The target is an ATP-binding protein from Croceicoccus, or possibly one domain of it. Its binding site is mostly helical. The nonpolar residues there include leucines, a valine and an isoleucine, with acidic side chains and arginines around them.

The target sequence is: MPSRSDPFIRVPANLEAVRDLAAWAQGACSDAGVADDIALELELALVEAATNIVVHAMPGDGNADAVGEITCTAHFTADAVRFTLNDDGAPAPAGTFTTATTPADPLAETGRGMAILQLCIDELEYSRANGRNRLELRRRLPAR

The starting design, a 64-residue minibinder, is: RKRFFYKLKVFAKILLKIAGKSKEEIEEVFDFLVDYARFRFKNNPEEYEELLEFLEEELEKILQ

The predicted pose of the binder on its target:
């Protein structure tokens, strides 16, 4: 028996497939009854998070451990939503997904996306275990 | 089109939330929203152009 049939998607780790993730997220939110404006905010956050994963999976910085796929699961409760992104790529550089601490690198031109995440979600948690990155994005929803 | 107006509302809300931040941070968020609109609405050029015009107007207000 599937456990609540939590929506799930697997996409290639490339920028074109981030669009498929965005469309999937919009549909999942619509099916769960999330208001359109909140759903768009969540979509924006997911696009930014997934784009960061793709950028870090590309070997432009000399990292050879490129990820092949990103997975995402959505879990809706009465008053919250959680998106969980997973990939097998290299560990995120220190500070990439920690909240607005000091800039990780003064020359980091690719760090602009964290502002979007902080504006659109309530909590962000990054962890790494068993060769996998896990990123959780959590947002409170209006009470019902 | 009803769904178009909520996109303007969300974009305006985001830009207003950052209005007190540095010019660089405001421009970063603006650039993200433009890129998002371009890639997400490539099959709806009329909607993309309206969103872009709206974003440019809101940015000018914020940077004043």
């Amino acid at each position: 028996m599937p456990s609540r049939s939590d929506p799930f998607i697997r996409v290639p780790a490339n920028l074109e497939a981030v669009r498929d993730l965005a469309a999937w997220a919009q549909g999942a939110c619509s099916d769960a009854g999330v208001a359109d404006d909140i759903a768009l905010e969540l979509e924006l956050a997911l696009v930014e998070a997934a784009t960061n994963i793709v950028v870090h999976a590309m070997p432009g910085d000399g990292n050879a451990d490129a990820v092949g796929e990103i997975t995402c699961t959505a879990h809706f409760t009465a008053d919250a939503v959680r998106f969980t992104l997973n990939d097998d790529g290299a560990p995120a550089p220190a500070g990439t997904f920690t909240t607005a601490t000091t800039p990780a690198d003064p020359l980091a031109e690719t760090g602009r996306g964290m502002a979007i995440l902080q504006l659109c979600i309530d909590e962000l948690e990054y962890s790494r275990a068993n060769g996998r990155n896990r990123l959780e994005l959590r947002r409170r929803l209006p009470a019902r | 089109r009803k769904r178009f107006f909520y996109k303007l509302k969300v974009f305006a809300k985001i830009l207003l939330k950052i209005a007190g931040k540095s010019k660089e941070e405001i421009e970063e968020v603006f650039d993200f929203l433009v890129d998002y609109a371009r890639f997400r609405f490539k099959n709806n050029p009329e909607e993309y152009e309206e969103l872009l015009e709206f974003l440019e107007e809101e940015l000018e207000k914020i940077l004043q």

The binder's first helix lies along the target's Asp37, Leu40 and Glu41 and reaches Leu119. Its second helix covers the target's Glu43, Leu44, Val47 and Ile116. All structures and outcomes here are computed predictions, with nothing measured in an assay. Mutations are always in the binder, and each mutant is compared with the current lead, initially the starting design.

Does the binder hold the target better with Ile14Leu and Lys42Arg? Yes, it is predicted to. In the first helix, Ile14 only grazes the target's Leu44, Ile116, Leu119 and Cys120, whereas leucine, branching farther from the backbone, settles against the last two. Arg42, in a loop, adds packing against the target's Arg19, though the two positive charges remain close. Either change could be responsible, and both enter the current lead.

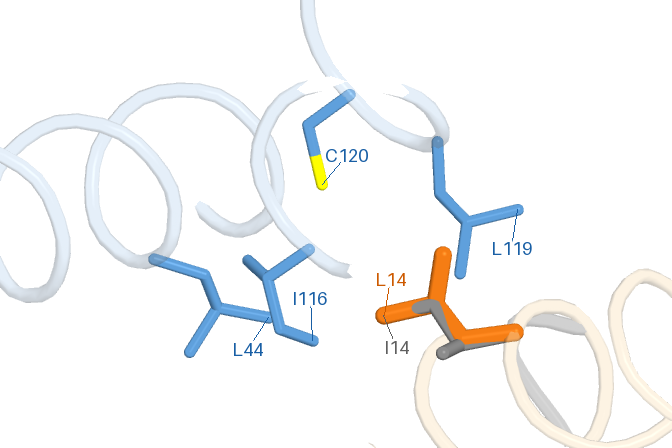
Ile14Leu near the target's Leu44, Ile116, Leu119 and Cys120, with the old side chain gray, the new one orange and target residues blue. The close-ups each come from a single predicted structure, whose polar contacts are dashed; the description keeps to bonds found in a majority of the models.

What do Arg3His and Glu28Leu do to affinity? Predicted affinity falls sharply. Position 3 has no lasting target contact with either residue. Glu28, in the second helix, rests against the target's Arg112 and hydrogen-bonds to the backbone of Gly113 and Ala115. Leucine touches Gly111 and Arg112 but offers neither those bonds nor a negative charge, making it the likelier culprit.

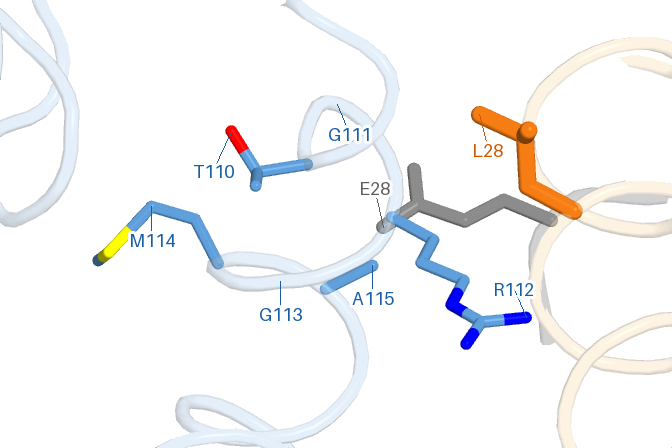
Glu28Leu beside the target's residues Thr110 to Ala115.

Say we introduce Arg3Tyr and Glu28Phe: gain, loss, or no real change? A large predicted loss. Tyr3 also stays clear of the target. Phe28 lies against the target's Leu107, Arg112 and Ala115, but its ring apparently cannot replace a carboxylate beside this arginine-bearing loop. Again, the paired mutation prevents firm attribution.

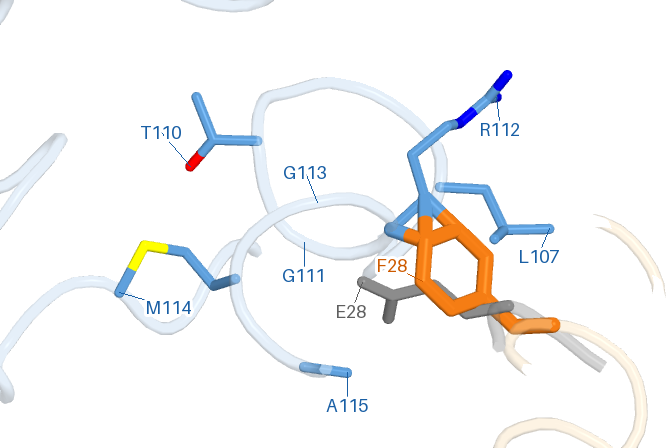
Glu28Phe with the target's Leu107 and Thr110 to Ala115.

Is binding any better with Lys21Arg? Yes, the prediction improves. Lys21, in the loop after the first helix, has no regular partner, while arginine hydrogen-bonds to the target's Gln118. Its longer reach and extra donor groups probably explain the gain, which comes despite a few contacts lapsing along the second helix. Arg21 joins the current lead.

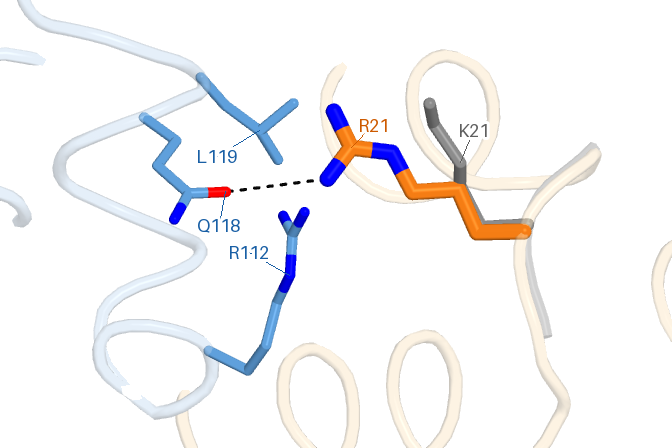
Lys21Arg near the target's Arg112, Gln118 and Leu119.

How does affinity respond to Tyr6Leu and Phe39Met? Computed affinity increases. Leu6 keeps tyrosine's contacts with the target's Asp36 and Asp37 but gives up Leu40, and Met39 meets the target's Arg19 as phenylalanine did. Elsewhere, the binder's Val29 now reaches Leu119, and its Tyr36 trades Leu40 for Val47. Shedding two rings may let the helices seat better, though neither mutation can be credited alone. Both are carried forward.

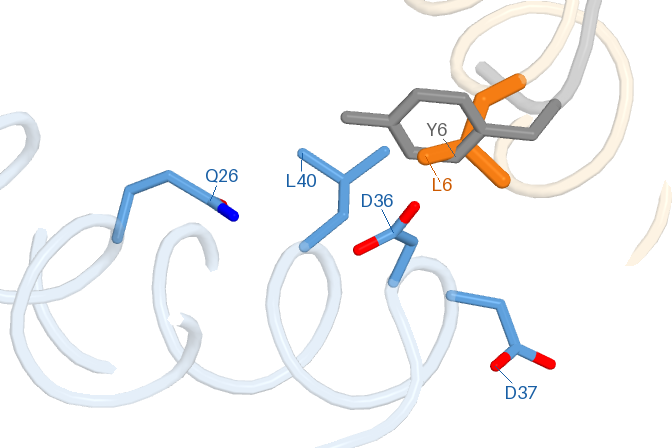
Tyr6Leu with the target's Gln26, Asp36, Asp37 and Leu40.

Suppose we make Tyr36Phe: does binding gain, lose or hold steady? It loses, in the prediction. Tyr36, in the second helix, lies across the target's Glu43, Leu44 and Val47 and hydrogen-bonds to Glu43. Phenylalanine keeps that packing and even adds Leu40, but lacks the hydroxyl. The hydrogen bond therefore seems worth more than the extra nonpolar contact.

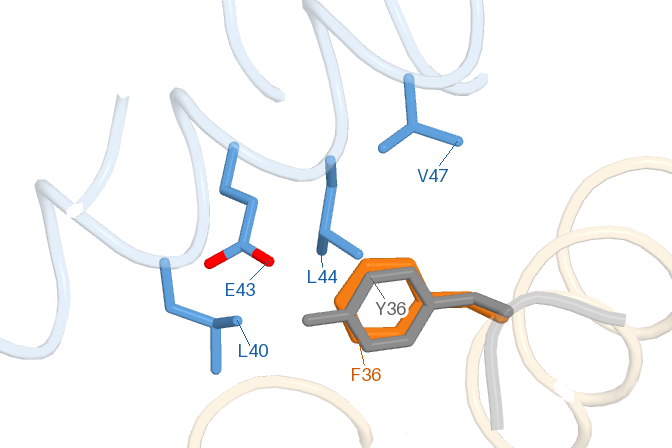
Tyr36Phe against the target's Leu40, Glu43, Leu44 and Val47.

Does the binder do better with Lys2Arg and Tyr36Phe together? No, it is predicted to bind worse. Neither lysine nor arginine at position 2 engages the target, and Phe36 again forfeits the bond to the target's Glu43. The missing hydroxyl remains the simplest explanation.

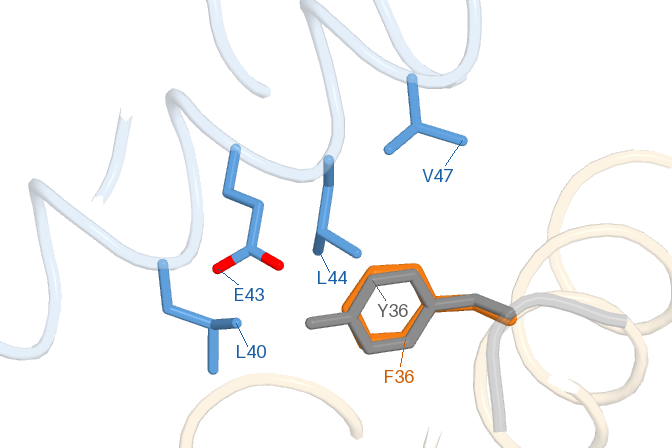
Tyr36Phe in the double mutant, with the target's Leu40, Glu43, Leu44 and Val47.

What is the effect of Lys17Glu and Ile18Ala? Predicted affinity drops steeply. In the current lead, both positions lean on the target's Leu119 from the end of the first helix. The mutant cannot be placed on the target with confidence, so its contacts are unknown. Weakening two neighboring supports at once may loosen this end of the interface.

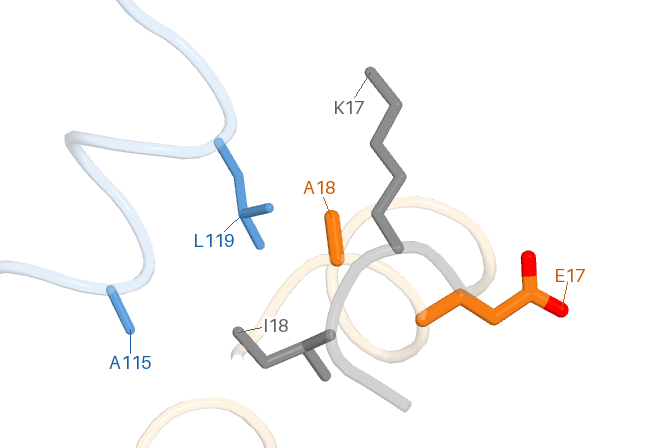
Lys17Glu and Ile18Ala laid onto the current lead's pose, near the target's Ala115 and Leu119.

Say we combine Lys2Arg with Ile18Ala: gain, loss, or neither? No real change is predicted. Arg2 stays out of contact, and the short Ala18 only brushes the target's Leu119. The binder's Val29 also leaves Leu119, while Glu28 and Met39 pick up the target's Ala115 and Val47. Isoleucine thus looks dispensable while Lys17 is present, but the current lead stands.

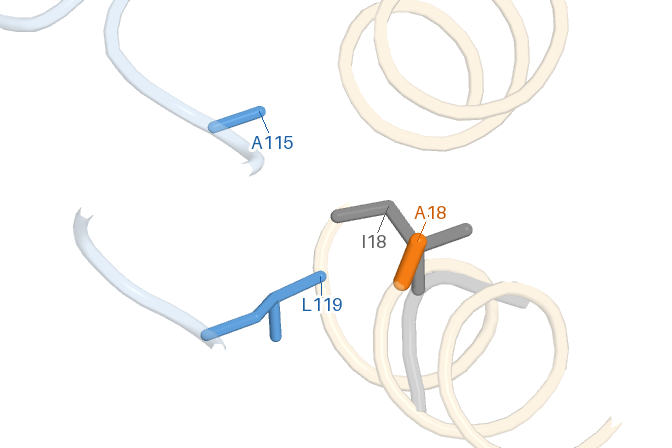
Ile18Ala near the target's Ala115 and Leu119.

Do Lys13Arg and Phe32Trp improve binding? No, the prediction is far worse. Arg13 keeps lysine's salt bridge to the target's Glu41 and adds one to Asp37. Trp32, in the middle of the second helix, keeps phenylalanine's contacts with the target's Leu44, Val47, Glu48 and Ile116, reaches Arg112 and hydrogen-bonds to Glu48. These added contacts do not explain the loss. The larger ring may fit poorly, but Arg13 cannot be ruled out.

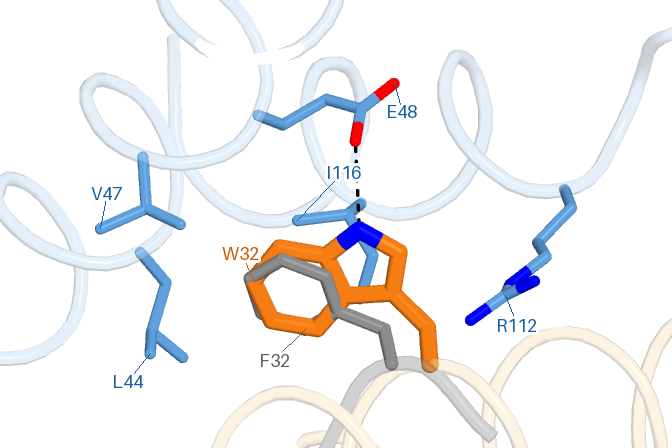
Phe32Trp among the target's Leu44, Val47, Glu48, Arg112 and Ile116.

Where does affinity go with Phe11Val and Glu28Ala? It is predicted to fall a long way. Phe11 reaches from the first helix to the target's Leu44, a contact the shorter valine loses. Ala28 still touches the target's Arg112 but carries no charge, and a new salt bridge from the binder's Asp35 to Arg112 evidently does not compensate. Both mutations could contribute.

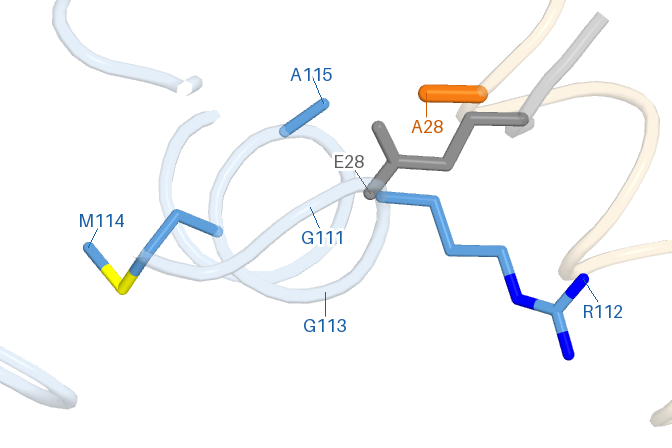
Glu28Ala beside the target's residues Gly111 to Ala115.

If we make Lys2Arg alone, is that a gain, a loss or no change? No real change in predicted binding. Both side chains are positive, and neither keeps contact with the target. This supports reading the earlier mutants containing Arg2 mainly through their other mutation.

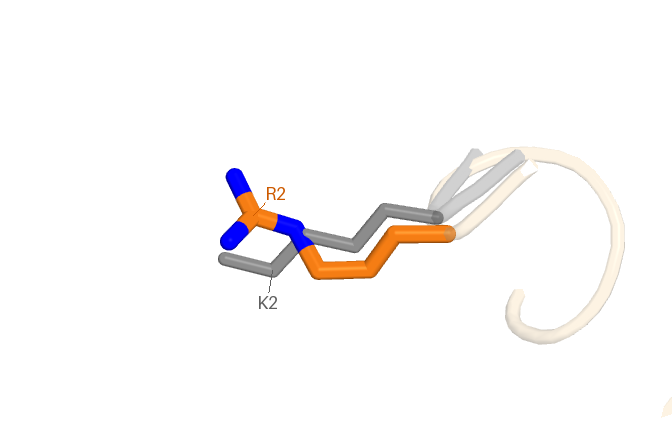
Lys2Arg, with no target residue close enough to draw.

Does the binder bind better with Phe32His? No, worse, according to the prediction. Histidine hydrogen-bonds to the target's Glu48 and touches Arg112 and Ile116, but lets go of Leu44 and Val47. Although the binder's Leu33 moves onto Leu44, a smaller, polar ring seems a poor cover for this nonpolar patch. As in the tryptophan mutant, a bond to Glu48 comes with no overall gain.

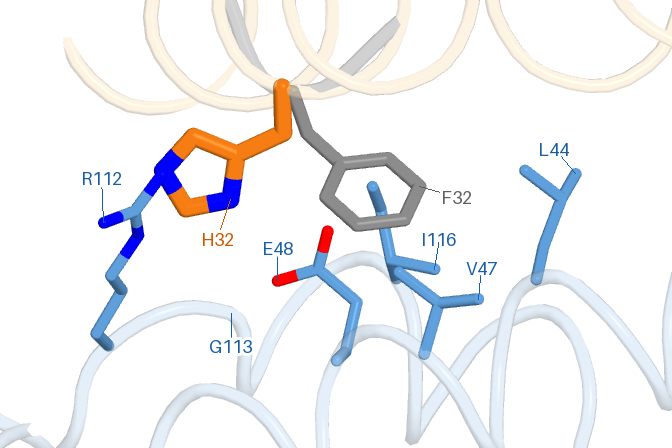
Phe32His with the target's Leu44, Val47, Glu48, Arg112, Gly113 and Ile116.

What does Lys17Glu do on its own? It has no discernible effect on computed affinity. Lysine packs against the target's Leu119, presumably through its hydrocarbon stem, while glutamate hardly reaches it. Lys17Glu and Ile18Ala are thus tolerated separately but very costly together, suggesting that each position can cover for the other.

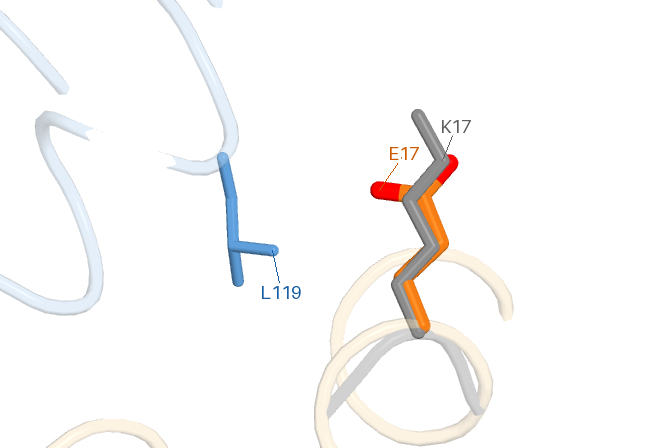
Lys17Glu next to the target's Leu119.

Say we build in Val10Arg: does binding rise, fall or stay level? It is predicted to fall. Val10 sits against the target's Asp37 and Leu40. Arginine keeps both and adds Asp36, yet forms no salt bridge with either acid. The binder's Lys13 gains one with Asp37, and Phe11 reaches Leu40, but Leu6 and Lys7 lose their contacts. The long side chain may be pushing the start of the helix away.

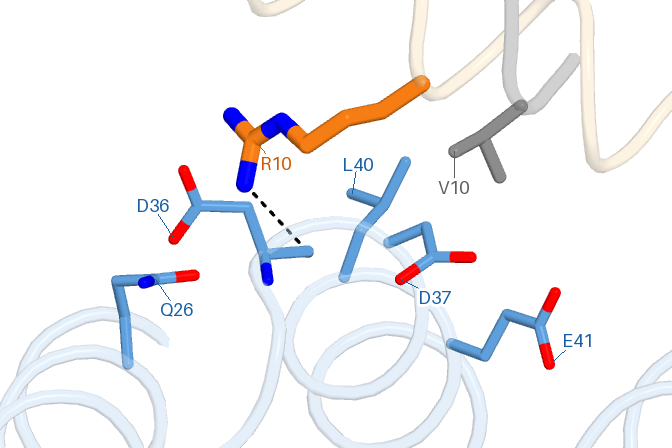
Val10Arg with the target's Gln26, Asp36, Asp37, Leu40 and Glu41.

Is binding stronger with Phe32Leu and Arg40Leu? No, it is expected to be much weaker. Leu32 touches the target's Arg112 and Ile116 but no longer spans Leu44, Val47 and Glu48, and the binder's Phe11 loses Leu44 too. The binder's Arg40, salt-bridged to the target's Glu43 in the starting design, has no stable partner in the current lead, and its replacement only skims Glu43. Lost cover over Leu44 and Val47 is the likelier cause, as with histidine, though Arg40Leu may contribute.

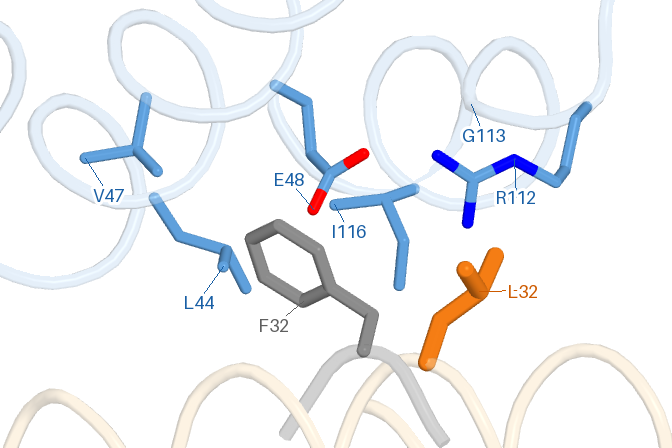
Phe32Leu with the target's Leu44, Val47, Glu48, Arg112, Gly113 and Ile116.

How do Leu8Tyr and Glu47Lys affect affinity? The prediction shows no discernible effect. Binder positions 8 and 47, in the first and third helices, make no sustained target contact before or after. That probably explains why a new ring and a reversed charge are tolerated.

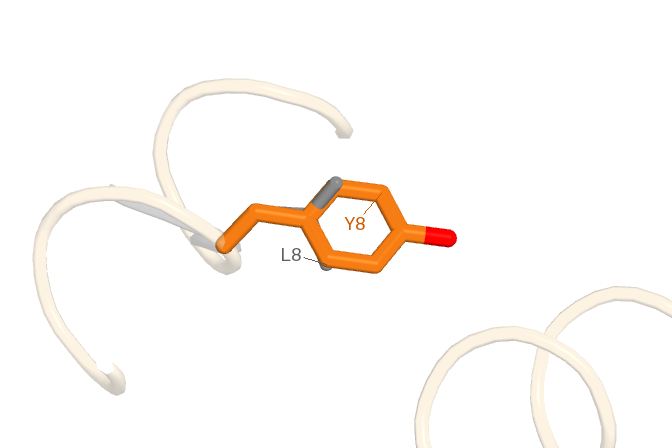
Leu8Tyr, with no target residue near enough to show.

The best design overall carries Tyr6Leu, Ile14Leu, Lys21Arg, Phe39Met and Lys42Arg. Its interface is confidently modelled, and it is predicted to bind far better than the starting design.

Its sequence is: RKRFFLKLKVFAKLLLKIAGRSKEEIEEVFDFLVDYARMRFRNNPEEYEELLEFLEEELEKILQ

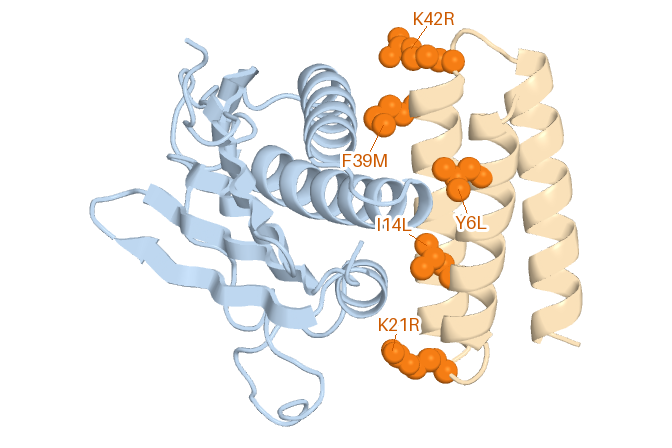
The final complex, with the target pale blue, the binder pale orange and the side chains that differ from the start as orange spheres.

The predictions favor a binder with well-fitted nonpolar side chains at the center. Phenylalanine at 32 covers the target's Leu44, Val47 and Ile116, with Phe11 also meeting Leu44 and a compact valine at 10 against Leu40. Leu14 packs against the target's Leu119 and Cys120, and at least one of Lys17 and Ile18 should stay beside Leu119. Leu6, Met39 and Arg42 belong to favored pairs of mutations, though their individual worth is unknown.

Around that center, the predictions favor Tyr36 for its hydroxyl bond to the target's Glu43 and Arg21 for its bond to Gln118. Lys13 pairs with the target's Glu41, and glutamate appears preferable at 28, beside Arg112, although it is never replaced alone.

The changes to avoid, by these predictions, are removing the Tyr36 hydroxyl, putting arginine at 10, altering the size or polarity of Phe32, making position 28 nonpolar, and weakening positions 17 and 18 together. The substitutions tried at binder positions 2, 8 and 47, away from the interface, offer no predicted benefit.